An antibody raised against a surface of mixed chemistry has to cover exposed hydrocarbon without stranding nearby polar groups away from water. The site considered here, on the polyhydroxyalkanoic acid system protein from Pseudobdellovibrionaceae, posed that problem: a loop rich in leucine and proline lay among glutamine, serine and lysine side chains.

The target sequence, possibly one domain of the protein, was: MLAYVSEKGDSQMPKISIDYPTSHGVTDTYSKLKDFFEKTDEIKKYDSKVQCTFNDSAHSCDLKGSQFKGDFKVKEAAGGSQITINIDLPFLLTPLKGTIQDSLQKMLKKHVG

The starting antibody Fv was: VH: QVQLVQSGAEVKKPGSSVKVSCKASGGSIRNAQISWVRQAPGQGLEWMGWIFPLFDHTNYAQKFQGRVIITADESSNTAYMELNSLKSEDTAVYYCAKLTMDPKYIGGEEHESLKVIWGQGTMVTVSS VL: DIVLTQTPLSLPVSLGDQASISCRSSQSLVGSDGYSFVHWYLQKPGQSPKLLIYKTSNRYSGVPDRFSGSGSGTDFTLKISRVEAEDLGVYFCSQGSEDFTYTFGAGTKLELK

This is the structural model for those sequences.
């Protein structure tokens, strides 16, 4: 008898998923995102240990921070392109899902359009 | 090693306010939750509220809504709890606690490691 | 608000006994994300509480394997297989949920007969 009880089988980790459409083409959008993640201190004020692993041919990036991991990808879409961002948060940060999602959308609007 | 050092004991009159400080060393409060819990003499633990300093995001227990203000100052690495309109039943030891997740377990369901560090407690006595 | 009911409130033991402490929640603690869990703390006289078990069954760093936690839904249990003198004190269960509040049980005093 396996008597231990676990909540496995459901997601144990809060997730943020953002789909952000833009009028810019895939290459232009990816370039803007890459420049933002590489060169701006704005992300580092939230997490000074964030690491970005870019895949230029796939227009994607793996993100790893001190208390999160994630990725982004840019794909062609009607009218330009679409950014998809996925962030995995530890359960302690569940109360912040909405705040983080709003902050990410504001950053995308500011730096991509 | 992370430590939380709280301000010293206080004696207050009913109707006044108290502001307890909680200074962290050996680790930043920035990426943490700072939670405040009190314990009246001979009683159990009572959660008051928390702050996530990174987003200045607070939540308070309904019992303390309108009377408690939790803040954080990242430059001094210090969190604060202010309790207003004190009553004799507010006599208690007030604790801060710093909660973080171990980053090497982020994304792991069974192996996530919650870390909790407590301050030493601050006795606040409210008497006429 | 979620109410946690601990039983017993006082548990007299002899050293070497097995001890079992119950924590019952007024509502199910299994959320859609698997976030809502019970944590267990020990408070020794004159000390701050110390985390023993987090997320129902995970032992905190440095906690002996004689401590185990189990449960799901509304019923949660802390067991000590062989009580030692250092285990004496007051045990609290706690919960945090997607409503972003924490609550504690009233405590169980583990004490010598």
């Amino acid at each position: 008898m396996l008597a231990y009880v676990s909540e496995k089988g459901d997601s144990q980790m809060p997730k943020i998923s953002i789909d952000y459409p833009t009028s810019h083409g895939v290459t232009d959008t990816y370039s803007k995102l890459k420049d933002f993640f590489e060169k701006t201190d704005e992300i580092k004020k939230y997490d000074s240990k964030v690491q970005c692993t870019f895949n230029d041919s796939a227009h994607s990036c793996d993100l790893k921070g001190s208390q999160f991991k994630g990725d982004f990808k840019v794909k062609e879409a009607a009218g330009g392109s679409q950014i998809t961002i996925n962030i995995d948060l530890p359960f302690l940060l569940t109360p912040l899902k909405g705040t983080i999602q709003d902050s990410l959308q504001k950053m995308l609007k500011k730096h991509v359009g | 090693q992370v430590q939380l050092v709280q301000s010293g004991a206080e004696v207050k009159k009913p109707g006044s306010s108290v502001k307890v400080s909680c200074k962290a060393s050996g680790g930043s409060i920035r990426n943490a939750q700072i939670s405040w819990v009190r314990q009246a003499p001979g009683q159990g633990l009572e959660w008051m509220g928390w702050i996530f300093p990174l987003f200045d995001h607070t939540n308070y227990a309904q019992k303390f809504q309108g009377r408690v203000i939790i803040t954080a100052d990242e430059s001094s690495n210090t969190a604060y709890m202010e309790l207003n309109s004190l009553k004799s039943e507010d006599t208690a030891v007030y604790y801060c606690a710093k909660l973080t997740m171990d980053p090497k377990y982020i994304g792991g369901e069974e192996h996530e490691s919650l870390k909790v560090i407590w301050g030493q407690g601050t006795m606040v006595t409210v008497s006429s | 608000d979620i109410v946690l009911t601990q039983t017993p409130l006082s548990l007299p033991v002899s050293l070497g006994d097995q001890a079992s402490i119950s924590c019952r929640s007024s509502q199910s603690l299994v959320g859609s994300d698997g976030y809502s869990f019970v944590h267990w703390y020990l408070q020794k006289p004159g000390q701050s509480p110390k985390l023993l078990i987090y997320k129902t069954s995970n032992r905190y760093s440095g906690v002996p394997d004689r401590f185990s936690g189990s449960g799901s839904g509304t019923d949660f249990t802390l067991k000590i297989s062989r009580v030692e003198a250092e285990d004496l004190g007051v045990y609290f269960c706690s919960q945090g949920s997607e409503d972003f509040t924490y609550t504690f049980g009233a405590g169980t005093k583990l004490e010598l007969k």

Residues were numbered sequentially along each chain, not by an antibody convention. All structures were computer models, and effects on binding were predicted by scoring them rather than measured. In each round a script mutated the best design so far, the incumbent, and the variant was compared with it.

Round 1 changed heavy-chain Phe55 to Arg and heavy-chain Ile106 to Leu. The phenylalanine had lain against target Tyr46, Leu96, Thr99 and Ile100, while the isoleucine had no regular partner. The result was a large predicted loss, and the variant could not be placed reliably on the target. A charge forced into a hydrophobic patch was the likelier cause, although the mutations were not separated.

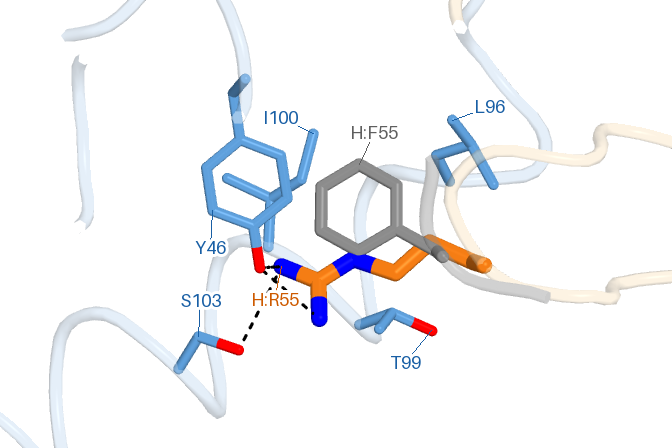
Heavy-chain Phe55 to Arg is shown with the old side chain in gray, the new in orange, and target residues including Tyr46, Leu96 and Ile100 in blue. Here and below, any dashes link polar atoms that lie close in one sampled model; the text follows the consensus of the predictions, so the two can differ.

In round 2, heavy-chain His57, which touched target Leu96, went to Tyr. The mutation was predicted to be harmless but offered no advantage, so the incumbent stayed. In a shifted pose, the tyrosine reached target Pro95 as well as Leu96. Either ring apparently served at this position.

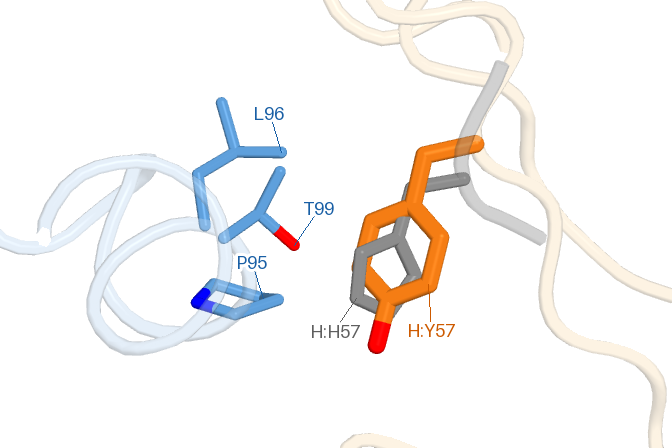
Heavy-chain His57 to Tyr is shown beside target Pro95, Leu96 and Thr99.

Round 3 combined heavy-chain Leu99 to Ile with light-chain Tyr35 to Phe. The old residues had rested on target Leu92 and Thr94, respectively. The modelled interface deteriorated. The isoleucine kept its partner, but the pose moved and the phenylalanine met target Ser11 and Gln12. Either the altered branching or the missing hydroxyl could have been responsible.

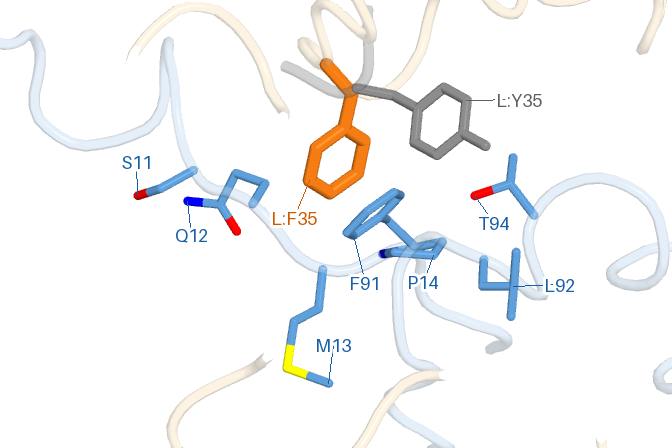
Light-chain Tyr35 to Phe appears with target residues including Ser11, Gln12 and Thr94.

Round 4 took heavy-chain Glu110, which had no persistent contact, to Phe. The score was essentially unchanged, and the mutation was not kept. The new ring lay against target Met13 and Lys69, and heavy-chain Tyr105 also reached that lysine. However, the pose shifted and heavy-chain Asn31 lost its backbone hydrogen bond to target Gln67, so the changes may have cancelled.

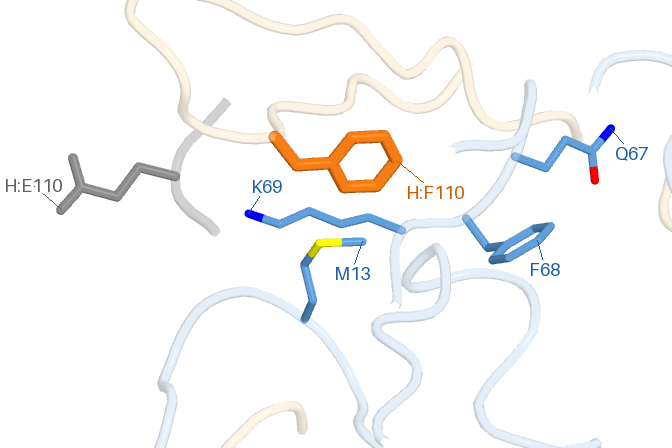
Heavy-chain Glu110 to Phe is shown near target Met13, Gln67 and Lys69, with the old binder laid onto the new pose.

Round 5 made two light-chain mutations, Tyr35 to Met and Lys55 to Asn, at residues that had touched target Thr94 and Phe91, respectively. This variant was inferior by the score. The antibody settled differently, with both new residues on target Phe91 and the methionine also on target Gln12. Trading a rigid ring for a flexible chain may have cost something, but the contacts gave no clear explanation.

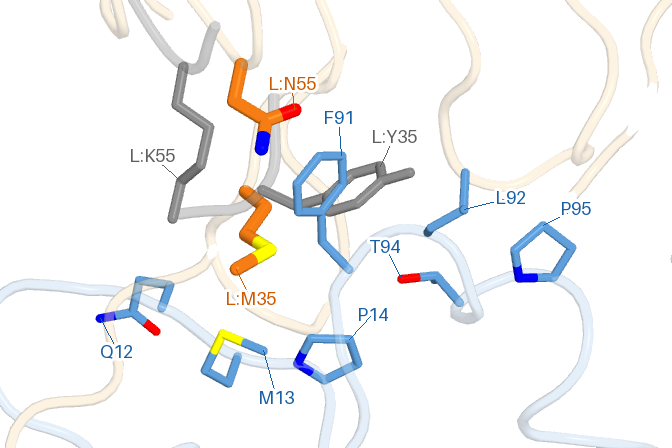
Light-chain Tyr35 to Met and Lys55 to Asn are drawn with target residues including Gln12, Phe91 and Thr94.

Round 6 paired heavy-chain Ile106 to Val with light-chain Tyr102 to Leu. The isoleucine had no regular partner, and the tyrosine only grazed target Leu92. The pair was predicted to be harmful. Neither replacement engaged the target. As the pose moved, light-chain Lys55 gained target Gln12, while heavy-chain Asn31 lost its hydrogen bond to target Gln67. The smaller side chains perhaps supported the binding loops less well.

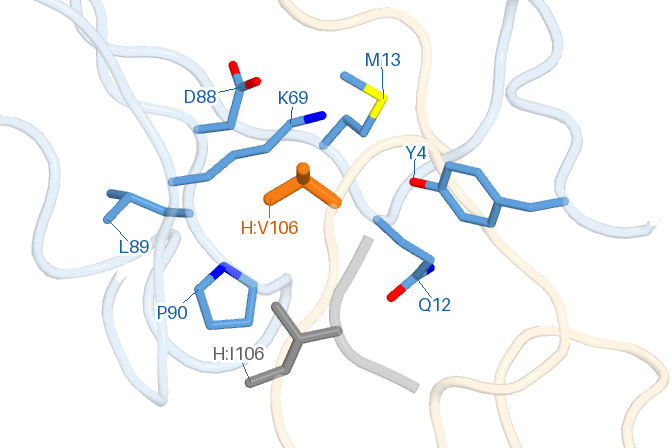
Heavy-chain Ile106 to Val is shown with target residues including Tyr4, Gln12 and Met13, the old binder laid onto the new pose.

In round 7, heavy-chain Gln33 went to Pro and heavy-chain Gly107 to Arg. Only the glutamine had a consistent contact, with target Leu92. The modelled interface deteriorated sharply, leaving no trustworthy arrangement to inspect. Introducing proline and removing glycine both restrict the backbone, so either could have distorted a loop.

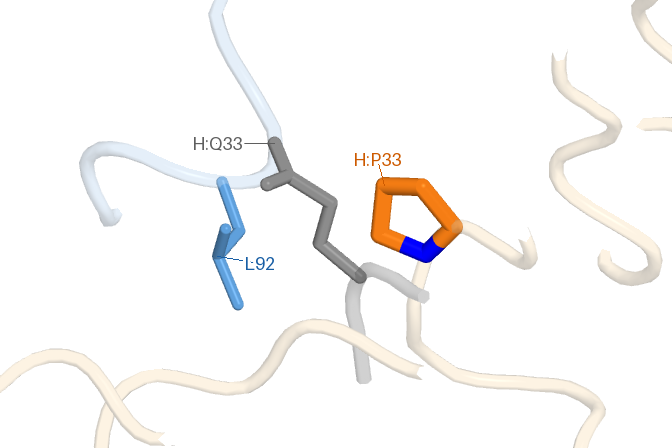
Heavy-chain Gln33 to Pro is shown next to target Leu92.

Round 8 changed light-chain Phe100, which covered target Thr94 and Pro95, to Met. A predicted loss followed. The methionine held only the proline, although the shifted pose let light-chain Tyr35 hydrogen-bond to the backbone of target Gln12. A broad aromatic face probably covered this stretch of loop better than a narrow chain could.

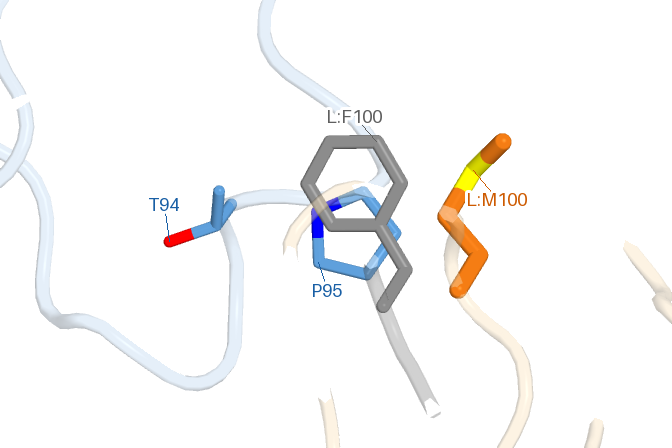
Light-chain Phe100 to Met appears beside target Thr94 and Pro95.

Round 9 tried heavy-chain Met101 to Lys. The methionine had nestled against target Pro90, Phe91 and Leu92. The mutation was predicted to be very harmful, and no dependable complex emerged. Since both side chains are long and flexible, the likely cause was the cost of burying an ammonium group among nonpolar residues.

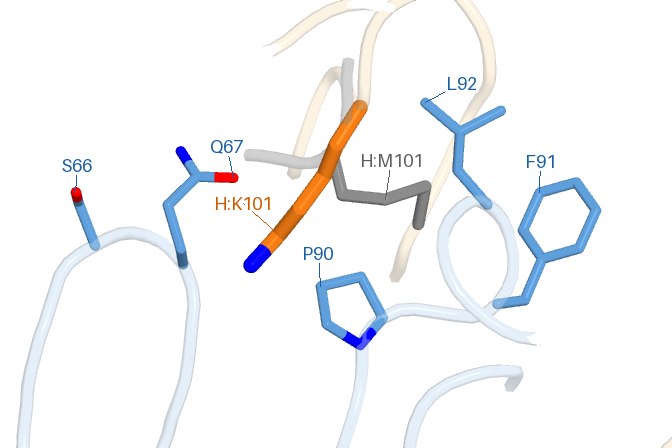
Heavy-chain Met101 to Lys is drawn with target Ser66, Gln67, Pro90, Phe91 and Leu92.

Round 10 joined heavy-chain Leu114 to Lys with light-chain Val30 to Ile. The leucine had leaned on target Phe91, whereas the valine had no lasting contact. The variant was far inferior by the score, and its position on the target was unresolved. Suspicion fell on the lysine, another charge facing the hydrophobic loop, though it was not tested alone.

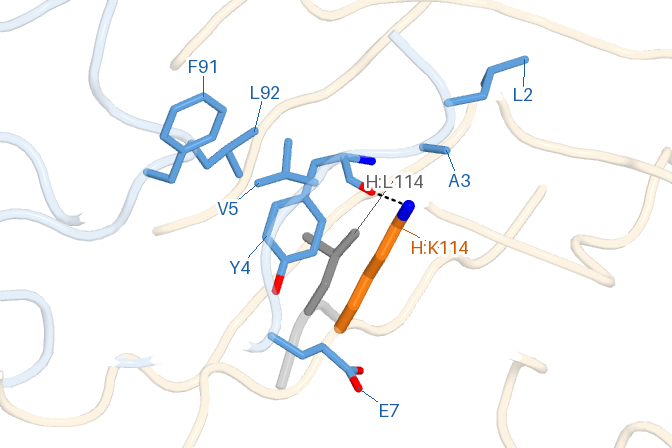
Heavy-chain Leu114 to Lys is shown with target residues including Val5, Glu7, Phe91 and Leu92.

In round 11, heavy-chain Glu112 went to Leu. The glutamate had only brushed target Met13, Pro90 and Phe91. This brought a predicted gain, and the variant became the incumbent. The leucine packed against target Gln67 and Pro90, and in the adjusted pose heavy-chain Glu110 formed a salt bridge with target Lys64. Replacing a carboxylate with hydrocarbon plausibly made the edge of the hydrophobic loop easier to bury.

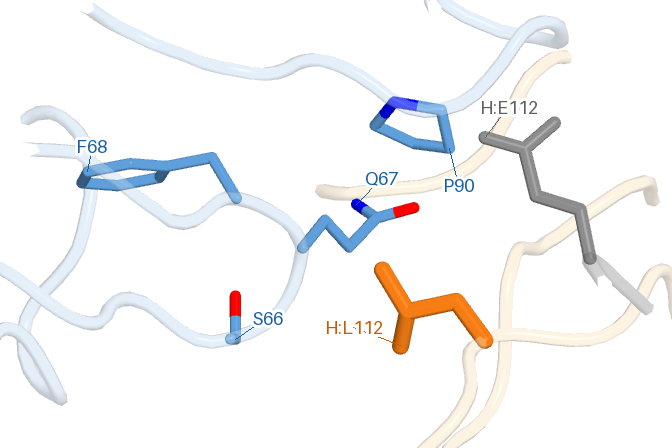
Heavy-chain Glu112 to Leu is shown near target Ser66, Gln67, Phe68 and Pro90, with the old binder laid onto the new pose.

Round 12 changed heavy-chain Met101 to Ile. In the new incumbent, the methionine touched target Pro90, Phe91 and Leu92 and made a backbone hydrogen bond to target Gln67. The modelled interface deteriorated. Isoleucine contacted target Gln67, Pro90 and Leu92 but lost both Phe91 and the hydrogen bond. Together with the lysine result, this suggested that the position needed reach as well as nonpolar character.

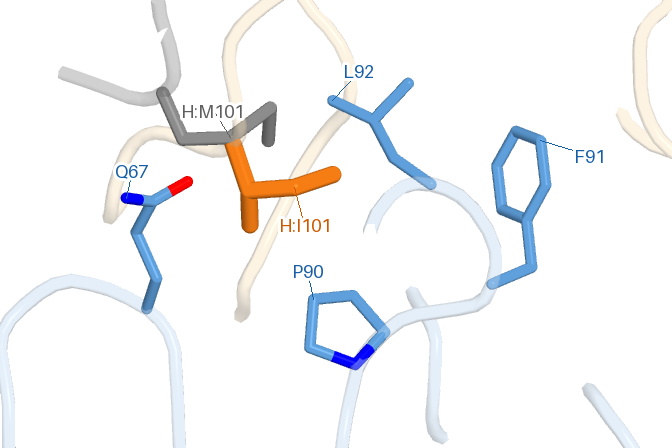
Heavy-chain Met101 to Ile appears with target Gln67, Pro90, Phe91 and Leu92.

Round 13 made two heavy-chain mutations, Phe52 to Leu and Glu110 to Phe. The old ring had sat against target Leu93, Pro95 and Leu96, and the glutamate had paired with target Lys64. The predicted loss was large, with no credible pose. The second mutation had been harmless in round 4, which pointed toward the lost ring, but that test preceded the salt bridge and so could not settle the matter.

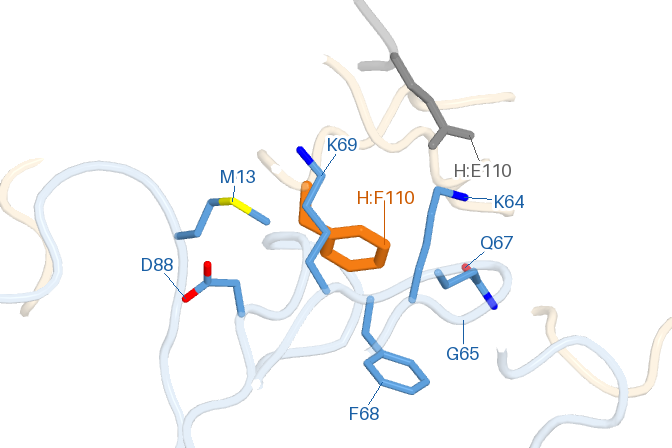
Heavy-chain Glu110 to Phe is shown with target residues including Met13, Lys64 and Lys69, the variant laid onto the earlier design's pose.

Round 14 combined heavy-chain Leu54 to Phe with heavy-chain His111 to Tyr. The leucine had touched target Tyr46, and the histidine had no regular partner. The modelled interface improved, and both mutations passed into the incumbent. The phenylalanine spanned target Lys45 and Tyr46, while the tyrosine lay against target Lys8.

As the pose shifted, heavy-chain Asn31, Phe52 and Phe55 gained target Tyr46, Leu92 and Leu93, respectively. Heavy-chain Phe55 left target Thr99, and the bonds from heavy-chain Asn31 to target Gln67 and from heavy-chain Glu110 to target Lys64 were lost. Broader packing, including rings against the hydrocarbon stems of lysines, seemed to outweigh these losses, though neither mutation could be credited alone.

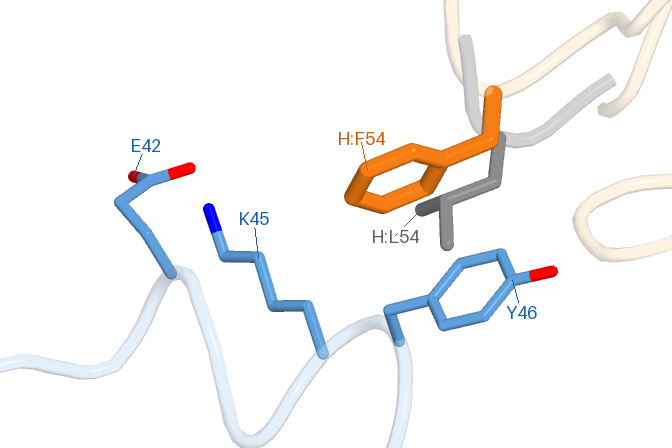
Heavy-chain Leu54 to Phe is drawn beside target Glu42, Lys45 and Tyr46.

Round 15 took heavy-chain Phe54, now resting on target Lys45 and Tyr46, to Gly. By the score, the variant was inferior. Glycine held no contact, and the pose moved. The two polar bonds lost in round 14 returned, but heavy-chain Asn31 and Phe55 stopped packing on target Tyr46 and Leu93, respectively, and light-chain Phe100 left target Phe91. The ring apparently helped to seat the wider interface.

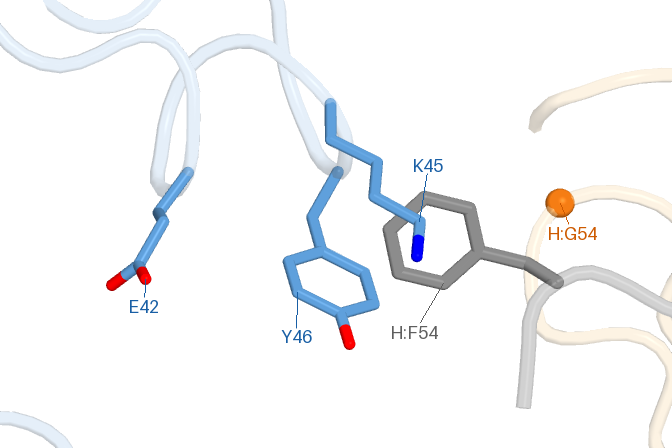
Heavy-chain Phe54 to Gly is drawn beside target Glu42, Lys45 and Tyr46.

In round 16, light-chain Tyr35 went to Phe and light-chain Asn58 to Thr. The tyrosine by now touched target Gln12, and the asparagine skimmed target Ser6. Together they were predicted to be very harmful. The phenylalanine lay on target Phe91 and the threonine found no partner. Heavy-chain Tyr111 gained target Ser6, while heavy-chain Phe55 lost target Leu93. These modest changes did not account for so large an effect.

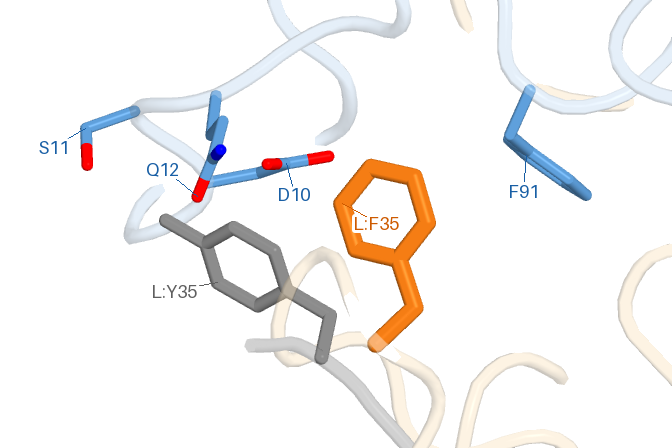
Light-chain Tyr35 to Phe appears with target Asp10, Ser11, Gln12 and Phe91.

Round 17 paired heavy-chain Asp102 to Glu with light-chain Tyr35 to Phe. The aspartate had no consistent contact, and the tyrosine lay against target Gln12. The outcome was a predicted loss. The glutamate remained unengaged, and the phenylalanine met target Gly9 in a shifted pose. The three contacts lost in round 14 returned, but heavy-chain Phe52, heavy-chain Phe55 and light-chain Phe100 left target Leu92, Leu93 and Phe91, respectively. Poorer coverage of the loop was a plausible cause, though it could not be traced to one mutation.

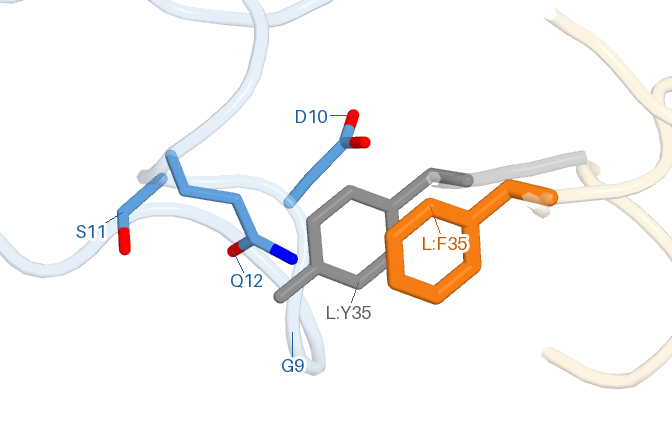
Light-chain Tyr35 to Phe is shown with target Gly9, Asp10, Ser11 and Gln12.

The best design overall was that of round 14, carrying heavy-chain Leu54 to Phe, His111 to Tyr and Glu112 to Leu. It was superior to the start by the score, and its interface was predicted with moderate confidence.

Its sequence was: VH: QVQLVQSGAEVKKPGSSVKVSCKASGGSIRNAQISWVRQAPGQGLEWMGWIFPFFDHTNYAQKFQGRVIITADESSNTAYMELNSLKSEDTAVYYCAKLTMDPKYIGGEEYLSLKVIWGQGTMVTVSS VL: DIVLTQTPLSLPVSLGDQASISCRSSQSLVGSDGYSFVHWYLQKPGQSPKLLIYKTSNRYSGVPDRFSGSGSGTDFTLKISRVEAEDLGVYFCSQGSEDFTYTFGAGTKLELK

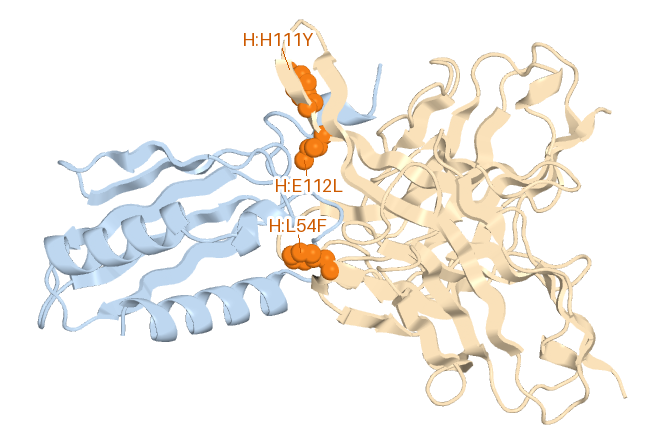
The whole final complex is shown with the target in pale blue, the binder in pale orange, and the side chains that differ from the start as orange spheres.

The predictions favored a close nonpolar cover over the target loop from Pro90 to Leu96 and the neighboring target Tyr46. Aromatic rings supplied much of it, at heavy-chain positions 50, 52, 54 and 55 and light-chain position 100, although the tryptophan at 50 was never varied. Heavy-chain position 101 preferred the long, uncharged methionine, position 112 preferred leucine to glutamate, and position 57 accepted histidine or tyrosine. At the polar rim, heavy-chain Tyr111 lay on target Lys8, which also paired with heavy-chain Glu109, while light-chain Lys55 paired with target Glu7. Light-chain Tyr35 seemed worth keeping, since every variant lacking it fared worse, though each carried a second mutation.

The predictions disfavored positive charge facing the hydrophobic patch, directly at heavy-chain position 101 and by inference at 55 and 114. They also disfavored replacing contacting rings with smaller or more flexible side chains, and giving up packing on the loop in exchange for a peripheral hydrogen bond or salt bridge.